Side-chain preferences of a nanobody against a DUF1508 domain-containing protein

The starting design is a 122-residue nanobody modelled against a DUF1508 domain-containing protein, with its three binding loops set against the target's strands and their connecting loops. All structures and outcomes described here are computed predictions, and none has been tested experimentally. Residues are numbered sequentially along each chain, without antibody-specific numbering.

Target sequence: MGKFAIKPTNDGKYMFNLIANNNQVICTSQTYTSVANCKVGAESVRKNCAVDVEDQTVEGYEVLKNPKYEMYTDAGGKYRFRLKASNGEIVAASQAYADKASCLKGIRSIGSHAPDAEIVVIEPEE

Starting nanobody: QVQLQESGGGSVQAGGSLTLSCAASGYTEGIILYGWFRQAPGKENEGVAAIDVFDGSPTYADSVKGRFTISRDNAKDTVYLRMNSLKPEDTAIYYCASQNMFGGDPSKYDYWGQGTQVTVSS

In silico complex, binder last:
């Protein structure tokens, strides 16, 4: 059972990580001004996690309509994905992957964890 | 918003060493990648080195492998470029850049510093 872990950021906002059963971070959210808004963001990942992948690493790739995953190479040449909601907002982004197959497994991991993931709020240590 | 400030540039003889620093401030939790770039007169801007924020893995341009080392001080949001065995062709303006996980262009660096000059004389 995965979880959406909400925690504070240094600039006084909130973010979440979607964490797999093995405690690996699958994806990370943008910042939100409140815990309530952060929860809405987590629900957006849950709602949109089973959408098609736009593979931007292929020359001449077909641009898909939102919502979608965008798989791309980051500025350092590693593979990453982003999840876009229907309004085009990026609701989740991944860590780096060394190859496309691993990146696609990360996308599948969102689909297997997000639907049932519990939302928890992580208290900061003193 | 992220602000980047480079320091450590200067003049050095061929074979010498310099260490550049890049201090990041603002929303630094969103940074996924730091990069060093350089632009020599009459040349295109080129990537020199990059470091992944979460796993610390570095990448280097072929022209600097074995001579340059990128590293990061997580506690201070500072990235370093240690440049050894400097050659005249390393003369350039060096820029620190960062990619944010939610930046507009997912394949490009989102924030750039002002640059610091490195001059290597023969």
């Amino acid at each position: 059972m995965g979880k959406f872990a909400i925690k504070p950021t240094n600039d006084g906002k909130y973010m979440f990580n979607l964490i797999a059963n093995n405690n690996q971070v699958i994806c990370t959210s943008q910042t939100y001004t409140s815990v309530a808004n952060c929860k809405v963001g987590a629900e957006s990942v849950r709602k949109n996690c089973a959408v098609d992948v736009e593979d931007q690493t292929v020359e001449g790739y077909e641009v898909l309509k939102n919502p979608k995953y965008e798989m791309y190479t980051d500025a350092g040449g590693k593979y990453r994905f982003r999840l876009k909601a229907s309004n085009g907002e990026i609701v989740a982004a991944s860590q780096a992957y060394a190859d496309k197959a691993s990146c696609l497994k990360g996308i599948r991991s969102i689909g297997s964890h997000a639907p049932d993931a519990e939302i928890v709020v992580i208290e900061p240590e003193e | 918003q992220v602000q980047l400030q480079e320091s450590g540039g200067g003049s050095v003889q061929a074979g010498g060493s310099l260490t550049l620093s890049c201090a990041a401030s603002g929303y630094t939790e969103g940074i996924i990648l730091y990069g060093w770039f350089r632009q020599a007169p009459g040349k295109e801007n080129e990537g020199v080195a990059a470091i992944d924020v979460f796993d610390g893995s570095p990448t280097y341009a072929d022209s600097v492998k074995g001579r340059f080392t990128i590293s990061r001080d997580n506690a201070k949001d500072t990235v370093y470029l240690r440049m050894n065995s400097l050659k005249p062709e390393d003369t350039a303006i060096y820029y620190c850049a960062s990619q944010n996980m939610f930046g507009g262009d997912p394949s490009k660096y989102d924030y750039w510093g002002q640059g610091t000059q490195v001059t290597v004389s023969s």

In CDR3, M101 and F102 lie on a patch that includes target T28, I90, A92 and A93, while the backbones of M101 and G103 hydrogen-bond to target R82. In CDR2, D52 and D55 form salt bridges with target R80 and K78, respectively. In CDR1, Y27 rests on target T31, and E29 on target T9 and N10. The starting design serves as the initial lead.

The first mutant, Q99E, alters a CDR3 glutamine that hydrogen-bonds to the backbone of target A75. It is predicted to be a stronger binder than the starting design and becomes the current lead. The glutamate keeps that bond and lies against target D74, while binder S107 gains a hydrogen bond to the backbone of target T73. A better-seated loop may outweigh the repulsion expected between the neighbouring acids.

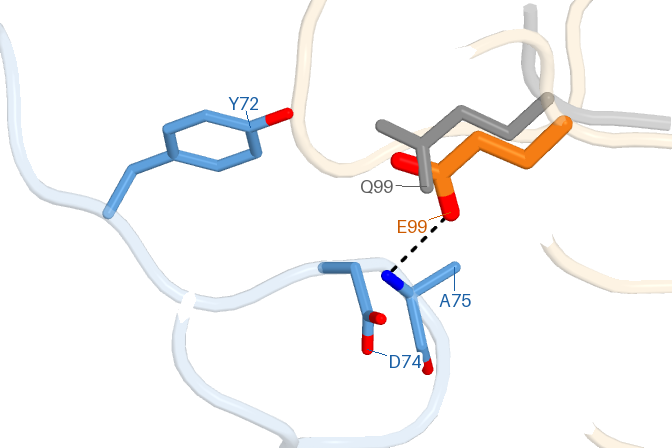
Q99E beside target Y72, D74 and A75, with the old side chain in gray, the new one in orange and target residues in blue. Each close-up shows one of several predicted models, with close polar atoms joined by dashes; the discussion ignores those that don't recur across predictions.

In D52Q+K108F, the replaced aspartate sits near target D74 and pairs with target K78 and R80, whereas the CDR3 lysine has no stable contact. The target is expected to be bound less well than by the current lead. The mutant cannot be placed with confidence. Losing an acid beside basic residues is a plausible cause, although K108F may contribute.

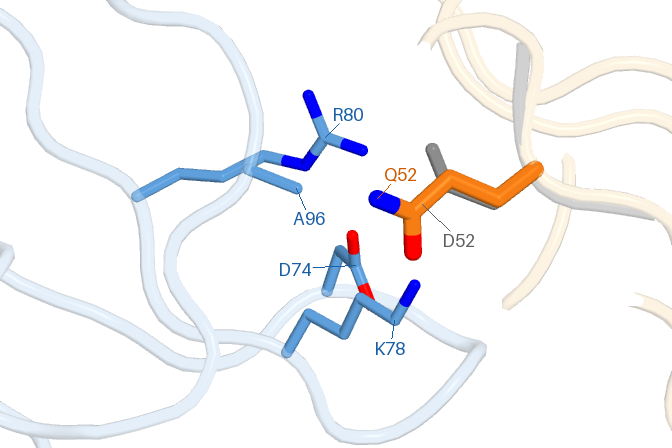
D52Q overlaid on the earlier pose, with target D74, K78, R80 and A96.

L33R+G104P replaces a CDR1 leucine resting on target A75 and a CDR3 glycine that grazes target R82. The pair seems to help predicted binding, and both substitutions are carried forward. R33 still meets target A75 and adds a salt bridge to target D74, despite lying near the positive R80. Binder E99 now also packs against target A75. P104 has no lasting contact but may stiffen the loop, so the gain cannot be assigned to either substitution.

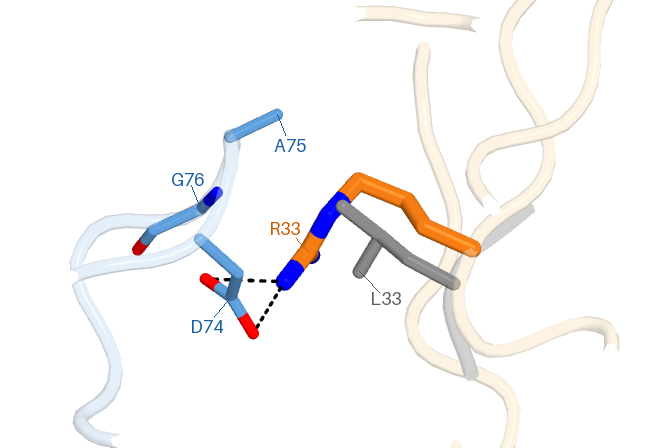
L33R with target D74, A75 and G76.

F102W enlarges the CDR3 ring that lies against target S29, Q30, I90, A92 and A93. The mutant is modelled as a much weaker binder than the current lead. Tryptophan keeps these neighbours, reaches target T28 and V91, and hydrogen-bonds to the backbone of target S29, but binder R33 loses its bridge to target D74. The larger ring may shift the nanobody, in which case its added contacts come at the expense of the overall fit.

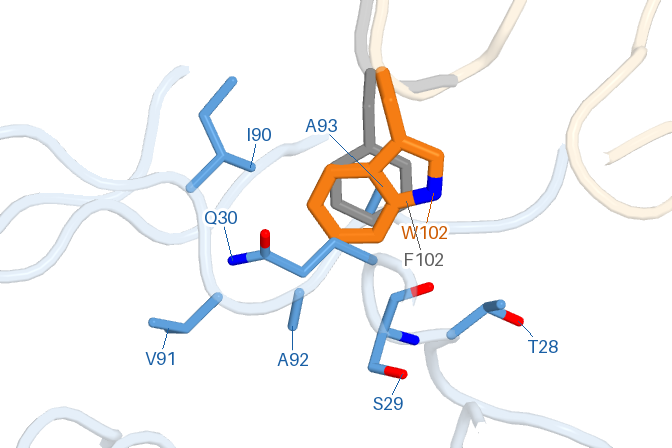
F102W among target T28, S29, Q30 and I90 to A93.

E29D+D55N+E99K involves all three loops. E29 lies on target T9 and N10 and bonds to the latter's backbone, D55 pairs with target K78, and E99 sits against target D74 and A75. With these substitutions, the target is predicted to be bound far less well, and no reliable pose emerges. Shorter reach at position 29, lost charge at 55 and reversed charge at 99 could each be responsible.

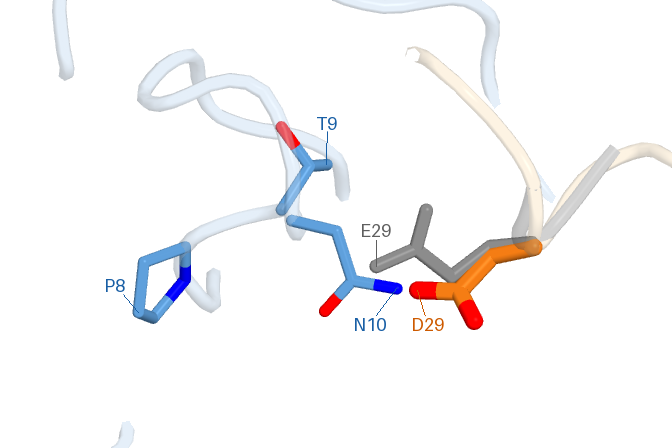
E29D overlaid on the earlier pose, with target P8, T9 and N10.

In Y27F+R33K+F54P, the original tyrosine touches target T9 and T31 and hydrogen-bonds to the backbone of target S29. The arginine engages target D74 and A75, and the CDR2 phenylalanine only brushes target Q95. The combination appears to hurt computed binding severely. F27 retains only target T31, K33 merely skims target G76, and P54 has no steady partner. Binder E29 and D77 gain contacts with target M15 and N10, respectively, but binder D55 loses its bridge to target K78. The missing hydroxyl, the shorter basic side chain and a proline-constrained CDR2 are all possible causes.

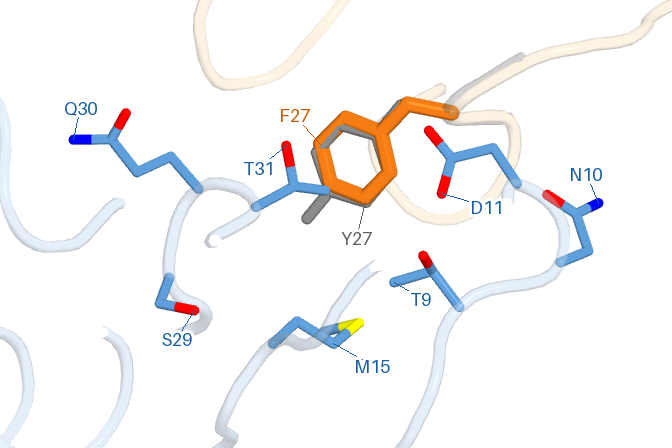
Y27F with target T9, N10, D11, M15, S29, Q30 and T31.

F54Y adds a hydroxyl to the ring at the edge of the interface, near target Q95. The mutant is predicted to be about as effective a binder as the current lead and is not retained. Tyrosine makes the same glancing contact, which suggests that the hydroxyl finds no useful partner.

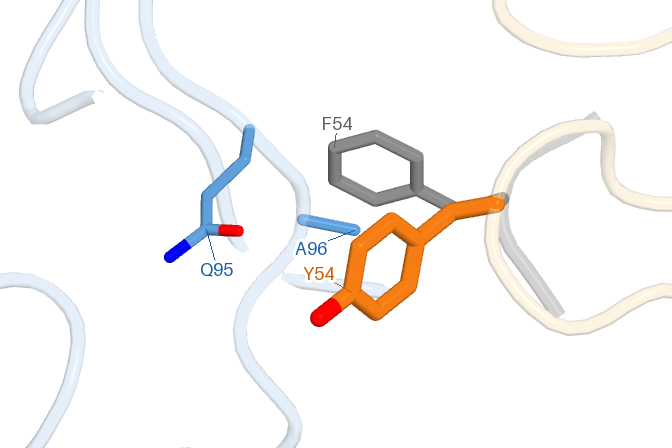
F54Y near target Q95 and A96.

F102K+Y109F changes two CDR3 aromatics, one on the patch around target I90 and A93 and the other against target A75. The target is expected to be bound far worse than by the current lead. The model finds no dependable arrangement for the complex. Lysine seems a poor match for a largely nonpolar patch near target R82, although the loss of the Y109 hydroxyl is not tested separately.

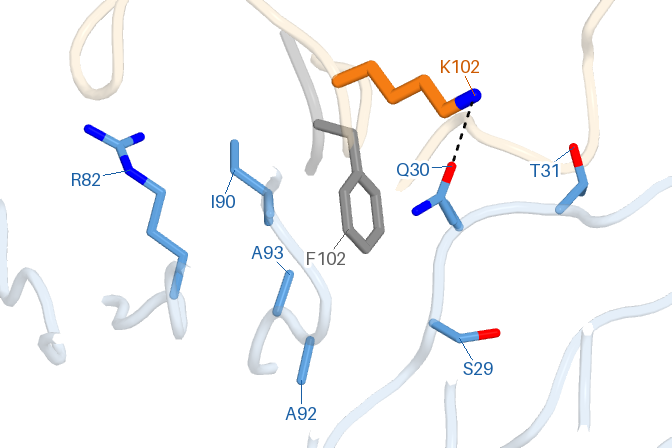
F102K with target S29, Q30, T31, R82, I90, A92 and A93.

D52G removes the CDR2 side chain that, in the current lead, pairs with target K78 and lies near target D74. This seems to hurt predicted binding. Glycine makes no stable contact, and the bridge from binder R33 to target D74 also disappears. Together with the mutant containing D52Q, the result suggests that a negative charge is useful here.

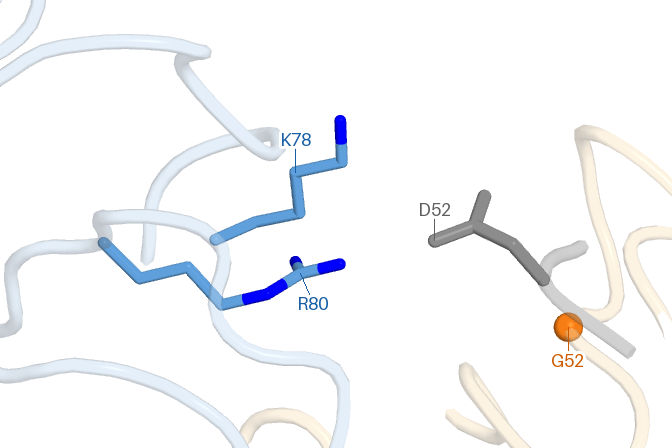
D52G beside target K78 and R80.

F54Y+D55E+G103Y alters the ring near target Q95, the aspartate paired with target K78, and the glycine whose backbone bonds to target R82. The mutant is computed to be a weaker binder than the current lead. Y54 now rests on target Q95, and binder E99 gains a salt bridge to target R80. However, E55 leaves target K78, and the backbone bonds from binder positions 101 and 103 to target R82 are lost. Binder E29 and R33 also lose packing on target N10 and A75. Since F54Y alone is neutral, the longer acid or the bulk at position 103 is the likelier cause.

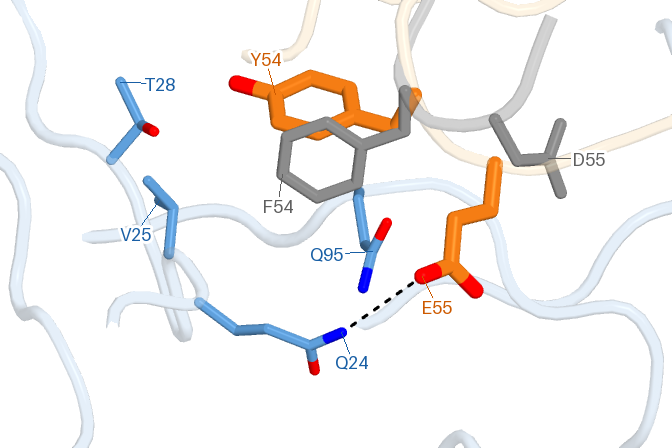
D55E and F54Y, with the old binder overlaid on the new pose, near target Q24, V25, T28 and Q95.

D105R reverses the charge of a CDR3 residue that has no persistent contact with the target. The target is predicted to be bound better, and this mutant becomes the current lead. The arginine likewise has no steady partner, so the contacts do not explain the gain. Binder R33 loses its bridge to target D74, which suggests that this pairing is dispensable.

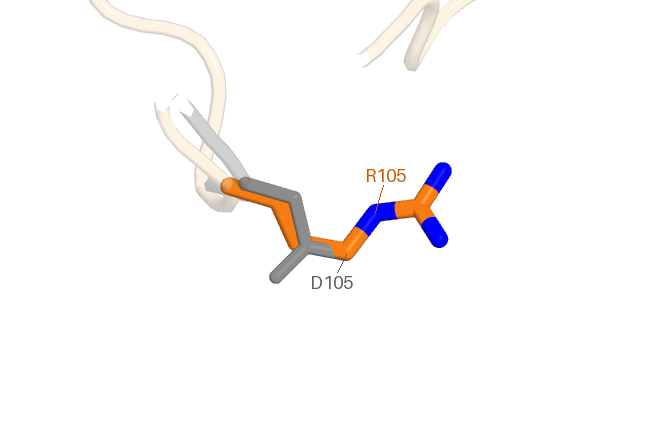
D105R, with no target residue close enough to be drawn.

G103W puts a large ring on the glycine that bonds through its backbone to target R82. The substitution appears very damaging to modelled binding, and the nanobody no longer takes up a confident position. As in the mutant containing G103Y, the side chain probably lacks room where the backbone approaches the target so closely.

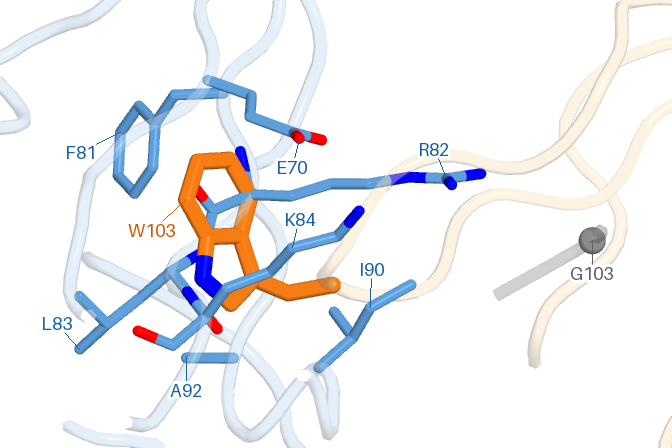
G103W overlaid on the earlier pose, with target E70, F81 to K84, I90 and A92.

F54G removes the CDR2 ring, which by now has no consistent contact with the target. The mutant is predicted to be a stronger binder and takes over as the current lead. Glycine adds no contact. It may ease the turn between binder D52 and D55, which proline might hinder, but the interface itself offers no explanation.

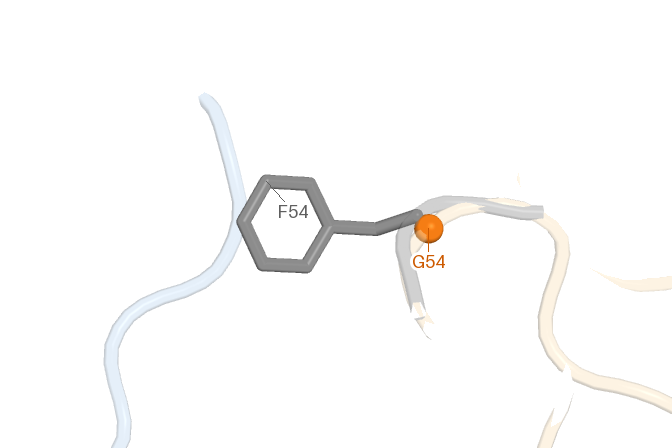
F54G, with no target residue near enough to be shown.

S107G removes a CDR3 side chain that lies against target D74, at a position hydrogen-bonded to the backbone of target T73. The target is expected to be bound about as well as by the current lead, which stays unchanged. Glycine only skims target Y72 to A75, while binder P106 gains packing on target R82, perhaps offsetting the lost bond.

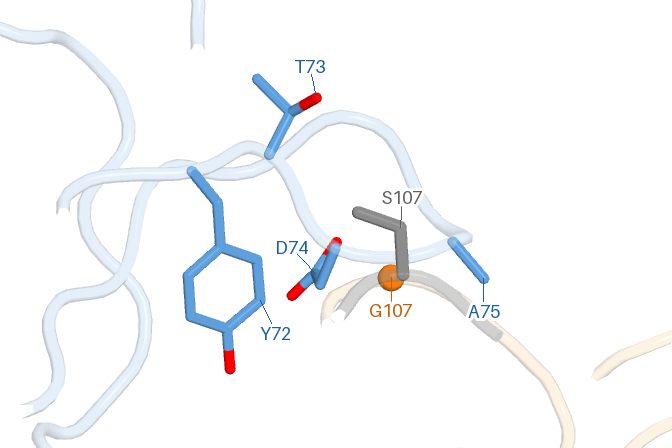
S107G alongside target Y72, T73, D74 and A75.

G30S+N100S+S107G combines the same removal of the serine beside target T73 and D74 with changes to a CDR1 glycine that has no stable contact and a CDR3 asparagine that grazes target R82. The combination seems to help predicted binding, and all three substitutions are kept. Neither new serine holds a contact, and binder P106 again meets target R82. Binder D52 is no longer close to target D74, possibly easing repulsion, while F102 loses packing on target T28 and A92. Because S107G alone is neutral, the gain presumably needs at least one of the new serines, perhaps acting through loop shape.

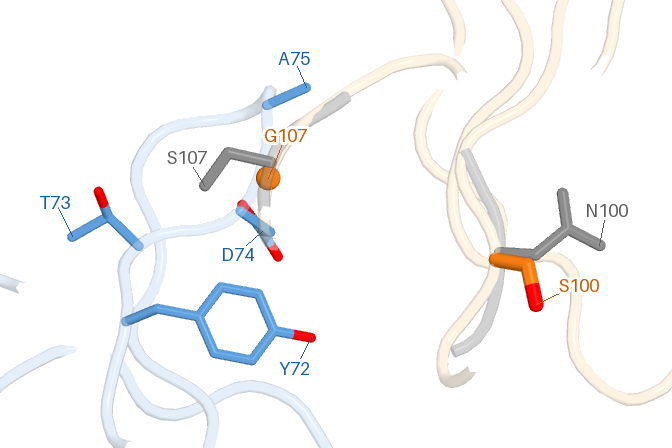
S107G and N100S, with target Y72, T73, D74 and A75.

This mutant is the best design overall. It carries G30S+L33R+F54G+Q99E+N100S+G104P+D105R+S107G, has a confidently modelled interface, and is predicted to bind far better than the starting design.

Final nanobody: QVQLQESGGGSVQAGGSLTLSCAASGYTESIIRYGWFRQAPGKENEGVAAIDVGDGSPTYADSVKGRFTISRDNAKDTVYLRMNSLKPEDTAIYYCASESMFGPRPGKYDYWGQGTQVTVSS

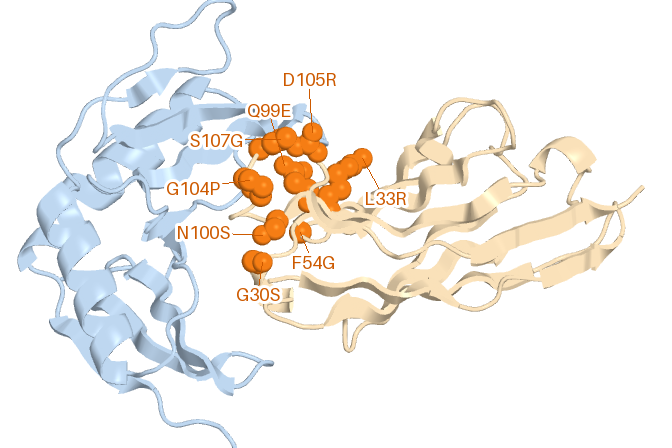
The whole final complex, with the target in pale blue, the nanobody in pale orange and side chains that differ from the start as orange spheres.

Against this target, the predictions favor a CDR3 with methionine at 101 and phenylalanine at 102 on the nonpolar patch around target I90 and A93, followed by a glycine at 103 that lets the backbone reach target R82. They favor aspartates at binder positions 52 and 55 facing target K78, and glutamate at 99 beside target A75. That alanine is also covered by binder R33 and Y109, while Y27 and E29 hold the region around target T9, N10 and T31, though these positions are varied only in combination. At the periphery, glycine at 54 and arginine at 105 are preferred despite making no steady contact. The predictions argue against tryptophan and probably lysine at 102, a bulky residue at 103, and loss of the CDR2 acids.